Mutations in a minibinder against phosphopantetheine adenylyltransferase

The target was bacterial phosphopantetheine adenylyltransferase: MTLGLYAGSFDPITKGHLDIVQRAASIAGKLVLAVFDTPSKGLLFSTNERLQLCQSAVAGMKNVEVAKFSGLLVEFARSINANFMIRGLRNITDLDYEVAMLMMNRKLNPRVDTIFLYTSQEYQSISSSLIKEVASFGGDITDLVTKDVAQALKSKLSAQAQ

The starting binder was this: GEFSEAAREFLRYLAIGVRAQLGYIEDFDPDDEEQIARTARKVADYLRRRMGGEIEIPSDEVIDELIEAVVEAYGPELQELIFAR

Predicted starting complex, target first:
């Protein structure tokens, strides 16, 4: 059984992230969707909120588990015996750079490969930052996120306006 | 300043490790120098623990200078550290 690892802040998880999750889960025996539990500037949601939104988004996927991690991703990957890490690609503007990163990453953790999944064209222009910005202007983001994420954005942004 | 060949090799692994770690944070602010430095310290400690048989480990003082170089270059300039010879 192969264990894949897809990590990120997911602040919040988007349909672009879910596209990658679904495709990674179709090729791995098990996928860990790992939420980065380290304070960072600009995060809208707490770690627990991001975990719950991720869990809700993947609830129908039997081989996907949500976890949090802190510290180095390479050490977390080793601790769970991950076979490969997943990276989503939005465009190929610096393929040589990504290949060099892959080669050097293998020196850091020789037991873990990296698999690149090309982001579906309909999601290439979205990010958590863009979605948060559009929502803050009152824009409609309902096609870009889950219903639970849309409700969480509305609630969070209303509380911040107070 | 100029770094020895061993220090430049360590710098490349350090830069790559930091970029790999922080690259999983969508929307990471490249001006968050404190988080870049903390991450670089963790990566340097990892390299010391796991890579000592593979690469030469610089002194702590040199490592501190390399961390500062990564913090300063993070973002578009980091590729220059990684691919410079």
């Amino acid at each position: 059984m192969t264990l894949g690892l897809y990590a990120g802040s997911f602040d919040p998880i988007t349909k672009g992230h879910l596209d990658i999750v679904q495709r990674a889960a179709s090729i791995a025996g098990k996928l860990v969707l790992a939420v980065f539990d380290t304070p960072s500037k600009g995060l809208l949601f707490s770690t627990n909120e991001r975990l719950q939104l991720c869990q809700s988004a993947v609830a129908g996927m039997k081989n996907v588990e949500v976890a949090k991690f802190s510290g180095l991703l390479v050490e977390f990957a080793r601790s769970i015996n991950a076979n490969f890490m997943i990276r989503g690609l939005r465009n190929i503007t610096d393929l040589d750079y990504e290949v060099a990163m892959l080669m050097m990453n293998r020196k850091l953790n020789p037991r873990v490969d990296t698999i690149f999944l090309y982001t579906s064209q309909e999601y290439q222009s979205i990010s958590s930052s863009l979605i948060k910005e559009v929502a803050s202007f009152g824009g409609d983001i309902t096609d870009l996120v889950t219903k639970d994420v849309a409700q969480a954005l509305k609630s969070k942004l209303s509380a911040q306006a107070q | 300043g100029e770094f020895s060949e061993a220090a430049r090799e360590f710098l490349r692994y350090l830069a790559i490790g930091v970029r790999a770690q922080l690259g999983y944070i969508e929307d990471f602010d490249p001006d968050d120098e404190e988080q870049i430095a903390r991450t670089a310290r963790k990566v340097a400690d990892y390299l010391r623990r796991r890579m000592g048989g593979e690469i030469e480990i610089p002194s702590d003082e040199v490592i501190d200078e390399l961390i500062e170089a990564v913090v300063e270059a993070y973002g578009p300039e980091l590729q220059e550290l990684i691919f410079a010879r």

Nobody measured binding here; every structure and outcome came from computer prediction.

Mutant 1. We began in the binder's first helix, with Ala20 to Phe. The alanine had only grazed the target's Arg87, Met101 and Asn105. Set against the target, this mutant showed a predicted gain in affinity. The ring reached target Val74, Met85 and Asn105, and binder Val43 picked up target Leu72. Presumably the phenylalanine filled a largely greasy space that a methyl group had left empty. This became the parent sequence, the best so far and the basis for further mutations.

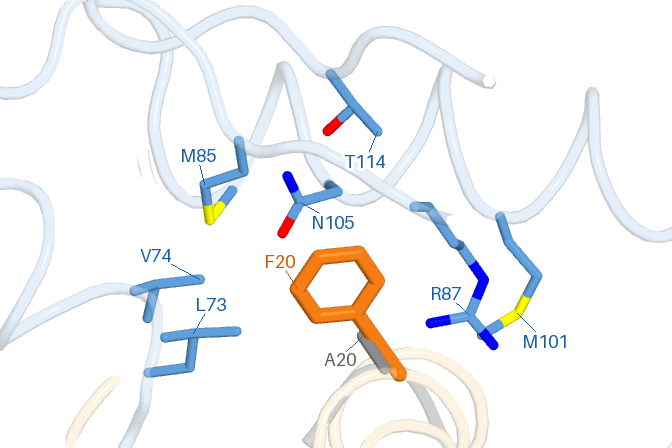
Ala20 to Phe, with the old side chain in gray, the new one in orange, and target residues including Val74, Met85 and Asn105 in blue. Here and below, any dashes link polar atoms that lie close in one sampled model; the text follows the consensus of the predictions, so the two can differ.

Mutant 2. At the same position came Phe20 to Glu, replacing the ring that lay against target Val74, Met85 and Asn105. Predicted affinity fell relative to the parent sequence. Glutamate touched only target Met101; elsewhere, binder Glu26 lost its salt bridge to target Arg90, and binder Tyr46 its hydrogen bond to the target backbone at Leu108. A carboxylate is costly to strip of water, and probably suited this space poorly. Phe20 stayed.

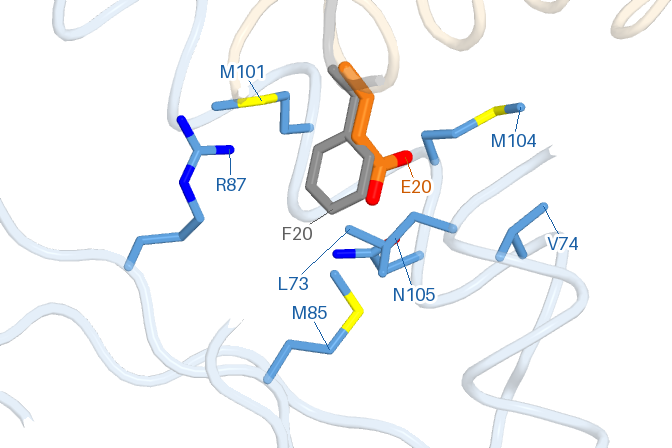
Phe20 to Glu, shown with target Val74, Met85, Met101 and Asn105.

Mutant 3. Over in the binder's fourth helix we had Phe83 to Met. The phenylalanine rested on target Tyr97 and Ala100. Carrying this mutation, the binder was predicted to bind about as strongly as before. Methionine kept the same partners, so a flexible hydrophobic chain apparently served as well as a ring. The parent sequence was kept.

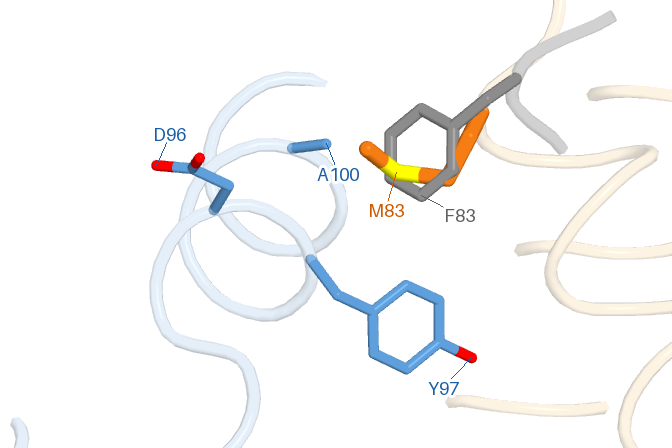
Phe83 to Met beside target Asp96, Tyr97 and Ala100.

Mutant 4. This one combined Glu26 to Met, in a binder loop, with Arg50 to Glu, in the second helix. Glu26 had hydrogen-bonded to target His17 and Ser128 and paired with Arg90, while Arg50 sat near the like charge of target Arg78. The prediction was a loss in affinity. Met26 merely leaned on His17, whereas Glu50 formed a salt bridge with Arg78. Perhaps removing an acid from that polar patch cost more than the new bridge repaid, but the two effects could not be separated. Neither mutation was retained.

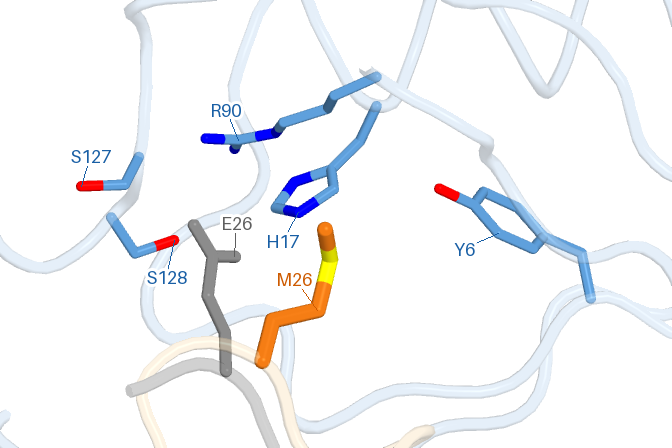
Glu26 to Met among target His17, Arg90, Ser127 and Ser128.

Mutant 5. Back in the first helix came Arg19 to Trp. The arginine had touched target Tyr97 and Met101, hydrogen-bonding to the tyrosine, with the positive charge of target Arg87 close by. Computed affinity stayed roughly level. Tryptophan lay against target Glu98, Met101 and Leu102, and the charge repulsion was gone, but so were the Tyr97 contacts and the bridge from binder Glu26 to target Arg90. Gains and losses may have cancelled, and Arg19 remained.

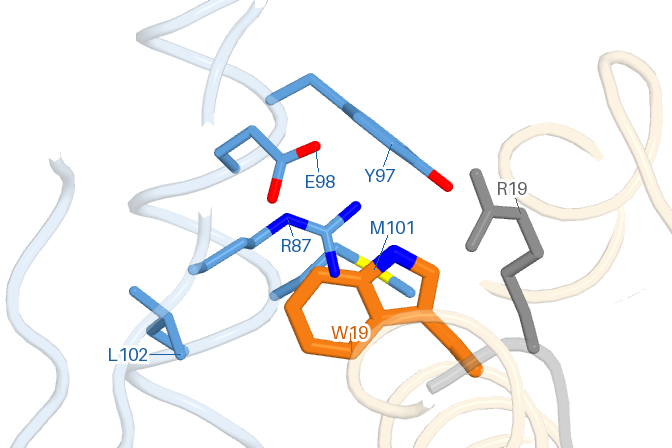
Arg19 to Trp with target Arg87, Tyr97, Glu98, Met101 and Leu102.

Mutant 6. Next were Tyr13 to Phe, in the first helix, and Gln35 to Ala, in the second. The tyrosine had touched target Met104 and hydrogen-bonded to Lys107; the glutamine had hydrogen-bonded to target Ser40. With both mutations, the binder's predicted strength was essentially unchanged. Phe13 settled against target Lys107 and Leu108, and Ala35 had no lasting partner. Neither hydrogen bond seemed essential, possibly because water could replace them. The parent sequence stood.

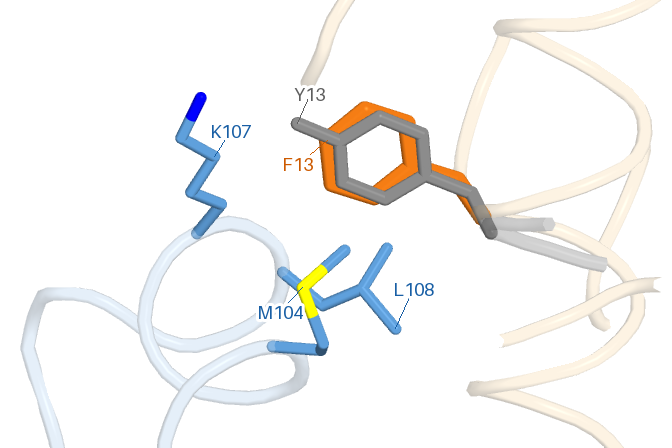
Tyr13 to Phe next to target Met104, Lys107 and Leu108.

Mutant 7. Ile82 to Met changed a fourth-helix residue that leaned on target Tyr97. The calculation gave no real change in affinity. Methionine made no consistent contact with the target, which suggests that the isoleucine's contact had contributed little. Ile82 was kept.

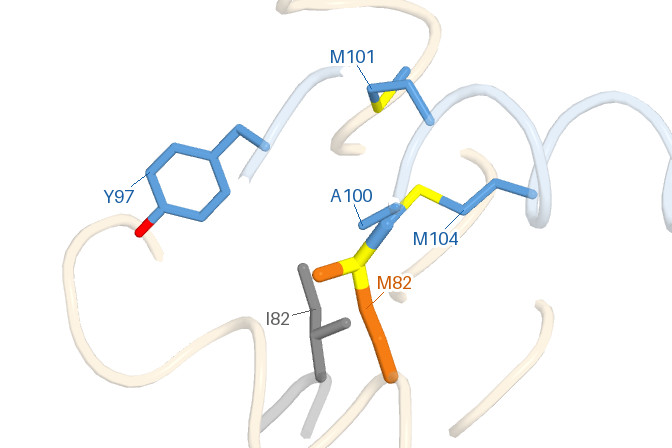
Ile82 to Met near target Tyr97, Ala100 and Met101.

Mutant 8. Here Tyr24 to Leu, in the first helix, came with Lys42 to Gln, in the second. The tyrosine had touched target Ala7, Leu73 and Arg87 and hydrogen-bonded to the backbone of Ile86; the lysine lay along target Leu72. Relative to the parent sequence, predicted affinity rose. Leu24 nestled among target Ala7, Gly8, Phe36, Phe69 and Leu73, and its backbone hydrogen-bonded to that of Ser9. Gln42 stayed on Leu72, and binder Arg19 no longer crowded target Arg87. Leucine plausibly fitted this hydrophobic pocket better, although this mutant alone could not apportion the credit. Both mutations entered the parent sequence.

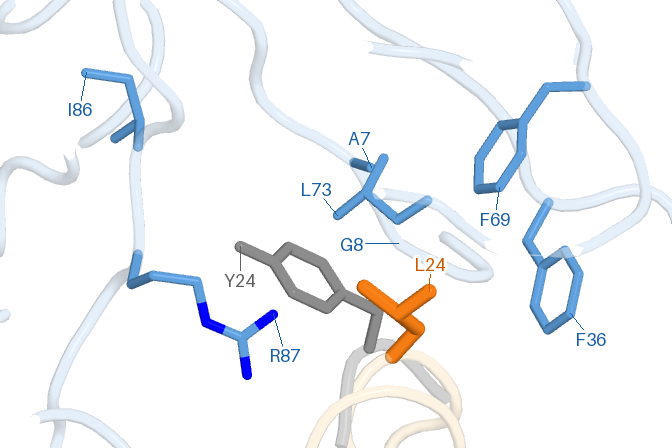
Tyr24 to Leu with target Ala7, Gly8, Phe36, Phe69, Leu73 and Arg87.

Mutant 9. We then had Arg50 to His, where the binder's arginine pressed against target Arg78 despite their shared charge. The mutated binder was expected to hold the target about equally well. Histidine only brushed target Arg78 and Leu108. Either the repulsion had been mild, or its relief was offset by lost contact. Arg50 stayed.

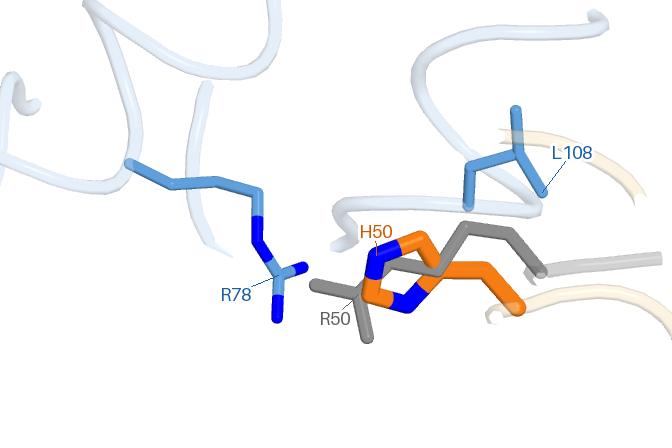
Arg50 to His alongside target Arg78 and Leu108.

Mutant 10. This paired Gln21 to Glu, in the first helix, with Gln42 to Asn. Both glutamines touched target Leu72, and Gln21 also hydrogen-bonded to the target backbone at Gly71 and Leu73. The result was a large predicted loss in affinity. Both new residues still touched Leu72, and Glu21 touched Leu73 and kept that hydrogen bond, but the bond to Gly71 disappeared. Remember that an amide can both donate and accept hydrogen bonds, whereas a carboxylate only accepts. That, with a charge placed against leucines, made Glu21 the likelier cause, though Asn42 could not be excluded. Both were dropped.

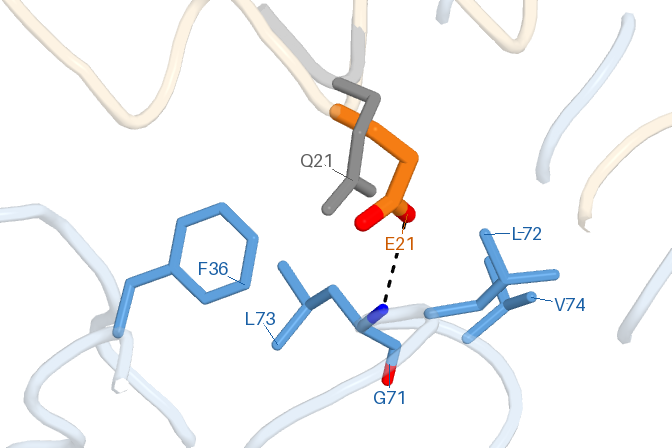
Gln21 to Glu against target Gly71, Leu72 and Leu73.

Mutant 11. In the fourth helix came Gln79 to Arg, at a residue that had rested on target Tyr97. Modelled affinity went up over that of the parent sequence. Arginine kept the tyrosine contact and added a salt bridge to target Asp96. Further away, binder Tyr13, Leu24 and Arg50 gained hydrogen bonds to target Lys107, Ser9 and the Leu108 backbone, respectively. A long chain with a positive tip probably suited an aromatic ring beside an acid. Arg79 joined the parent sequence.

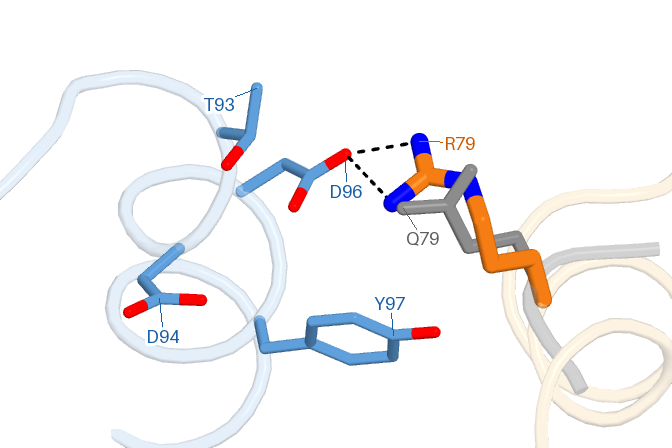
Gln79 to Arg with target Asp94, Asp96 and Tyr97.

Mutant 12. Ile25 to Tyr altered the loop after the first helix, where the isoleucine touched target Phe36, Thr38 and Ser40. With tyrosine there, the binder was predicted to bind less strongly. Only the Phe36 contact survived. Binder Leu24 lost a hydrogen bond to target Ser9, and binder Asp27 came near the like charge of target Asp11. The bulkier ring seemed to have nudged the loop out of place, so Ile25 stayed.

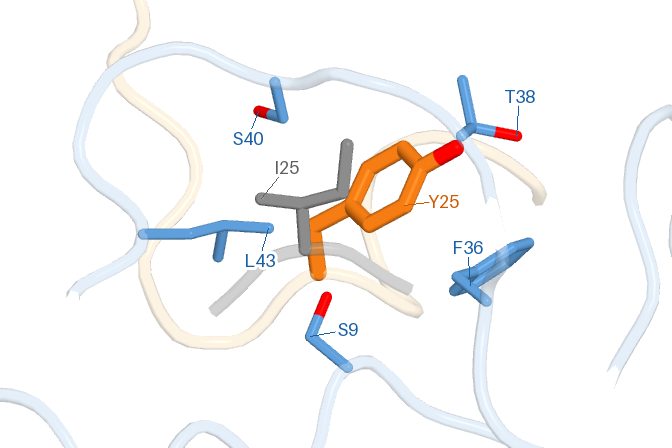
Ile25 to Tyr beside target Phe36, Thr38 and Ser40.

Mutant 13. One residue along was Glu26 to Asp. In this parent sequence, the glutamate hydrogen-bonded to target Ser127 and Ser128. The computed comparison showed no appreciable change in affinity. Yet the shorter aspartate hardly reached the target, just skimming Ser9 and Ser128, so the contacts did not explain the result. Negative charge may have mattered more than particular hydrogen bonds, which would also fit mutant 4. Glu26 was retained.

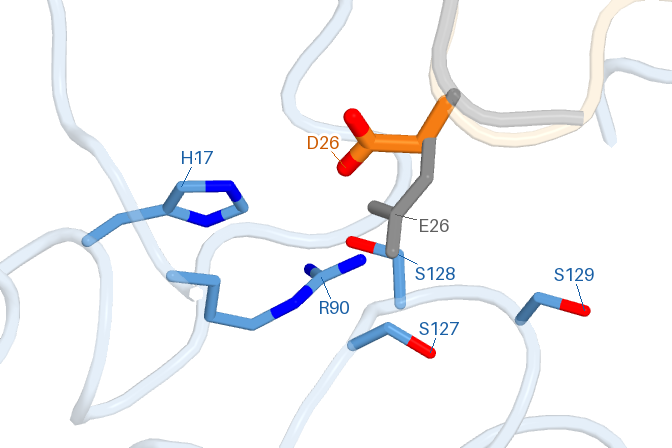
Glu26 to Asp among target Arg90, Ser127, Ser128 and Ser129.

Mutant 14. Arg19 to Val replaced a binder arginine that by now formed a salt bridge with target Asp94 while touching Tyr97. Expected affinity dropped below that of the parent sequence. Valine still touched Tyr97 but could form no bridge, and binder Phe83 lost its own contact with that tyrosine. Since tryptophan had been tolerated in an earlier parent sequence, the position may have needed reach, supplying either a salt bridge or a broad surface. Arg19 remained.

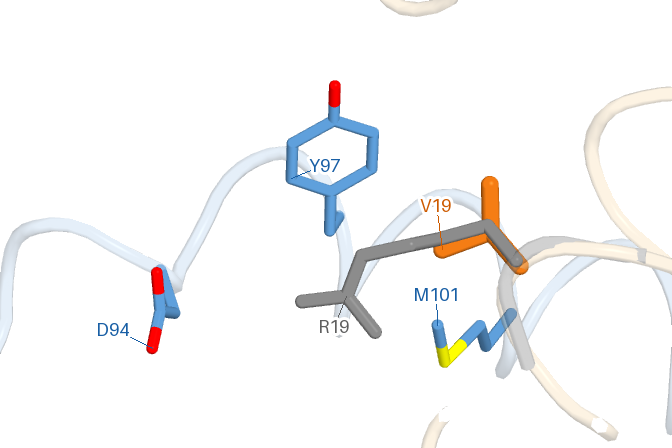
Arg19 to Val near target Asp94, Tyr97 and Met101.

Mutant 15. Leu24 to Tyr restored the starting residue while leaving Gln42 in place. The leucine had occupied the pocket of target Ala7, Gly8, Phe36, Phe69 and Leu73, with hydrogen bonds to Ser9. Bearing this reversion, the binder bound more weakly in the prediction. Tyrosine kept Ala7, Phe36 and Leu73 but lost the rest, and binder Arg19 traded its bridge to target Asp94 for a place near Arg87. This isolated position 24 and supported leucine as a contributor in mutant 8, probably through a snugger fit. Leu24 stayed.

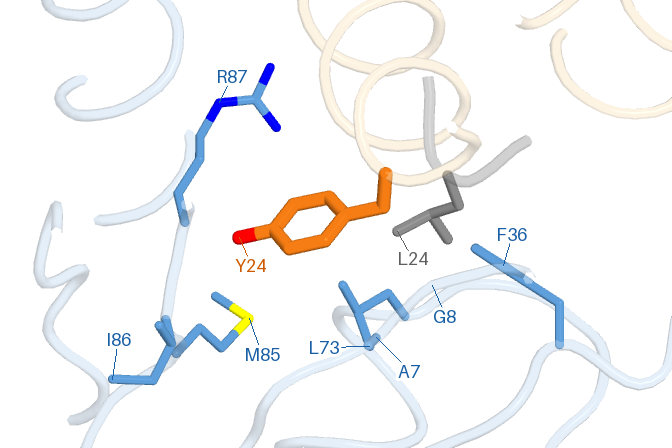
Leu24 to Tyr with target Ala7, Gly8, Phe36, Leu73 and Arg87.

Mutant 16. Tyr13 to Phe then came on its own. The tyrosine lay against target Met104 and hydrogen-bonded to Lys107. The forecast was for practically no change in affinity. Phenylalanine touched both residues without the hydrogen bond, so the hydroxyl again appeared dispensable. The parent sequence was left as it was.

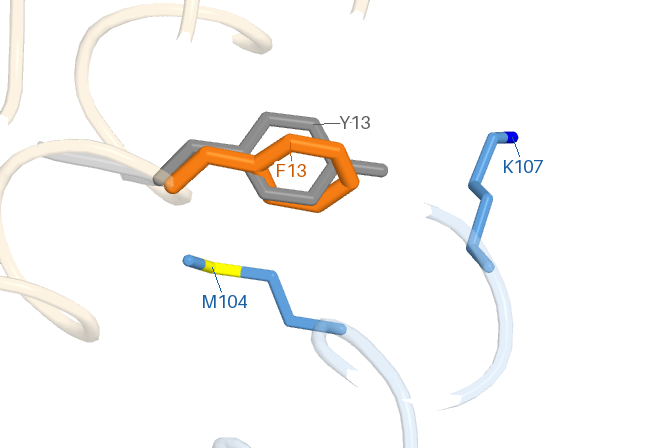
Tyr13 to Phe between target Met104 and Lys107.

Mutant 17. Arg79 to Thr replaced the binder residue that paired with target Asp96 and lay on Tyr97. Against the parent sequence, predicted affinity declined. Threonine kept the tyrosine contact but lost the salt bridge, and binder Arg19 lost its bridge to target Asp94. New contacts from binder Leu47 and Met51 to target Leu108 and Lys107 apparently did not compensate. Glutamine, threonine and arginine had all touched Tyr97, so reaching Asp96 was the likely advantage of arginine, which stayed.

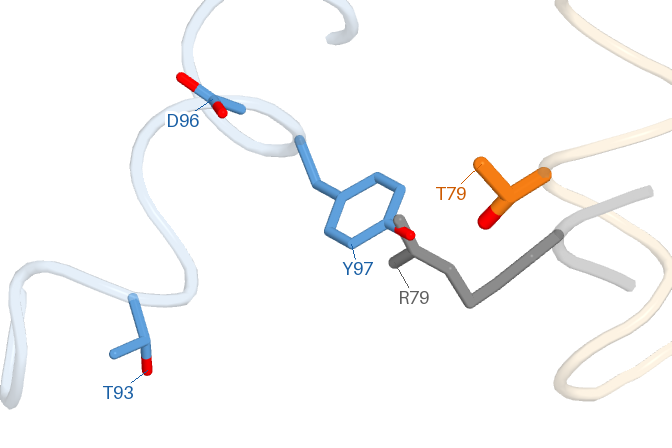
Arg79 to Thr beside target Thr93, Asp96 and Tyr97.

The best design overall was therefore mutant 11, carrying Ala20 to Phe, Tyr24 to Leu, Lys42 to Gln and Gln79 to Arg. Its interface was modelled with confidence, and it was predicted to bind far better than the starting binder.

Its sequence was: GEFSEAAREFLRYLAIGVRFQLGLIEDFDPDDEEQIARTARQVADYLRRRMGGEIEIPSDEVIDELIEAVVEAYGPELRELIFAR

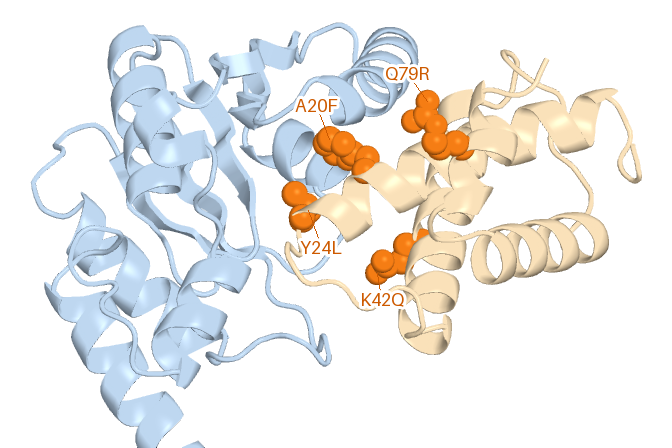
The final complex, with the target in pale blue, the binder in pale orange, and side chains that differ from the start as orange spheres.

So what did this target want? The predictions favored well-fitted hydrophobic side chains in and just after the binder's first helix: phenylalanine at 20 against target Leu73, Met85 and Met101, leucine at 24 in the pocket by Phe36 and Phe69, and isoleucine at 25. They also favored arginines at binder positions 19 and 79, reaching past target Tyr97 to Asp94 and Asp96. Glutamine at 21, bonded to the target backbone, and an acid at 26 looked worth keeping, though the evidence for both rested on double mutants. Binder positions 13, 35, 50, 82 and 83 tolerated some substitution.

The things to avoid, by these predictions, were an acid at binder position 20 and probably 21, tyrosine at 24 or 25, and short side chains at 19 or 79.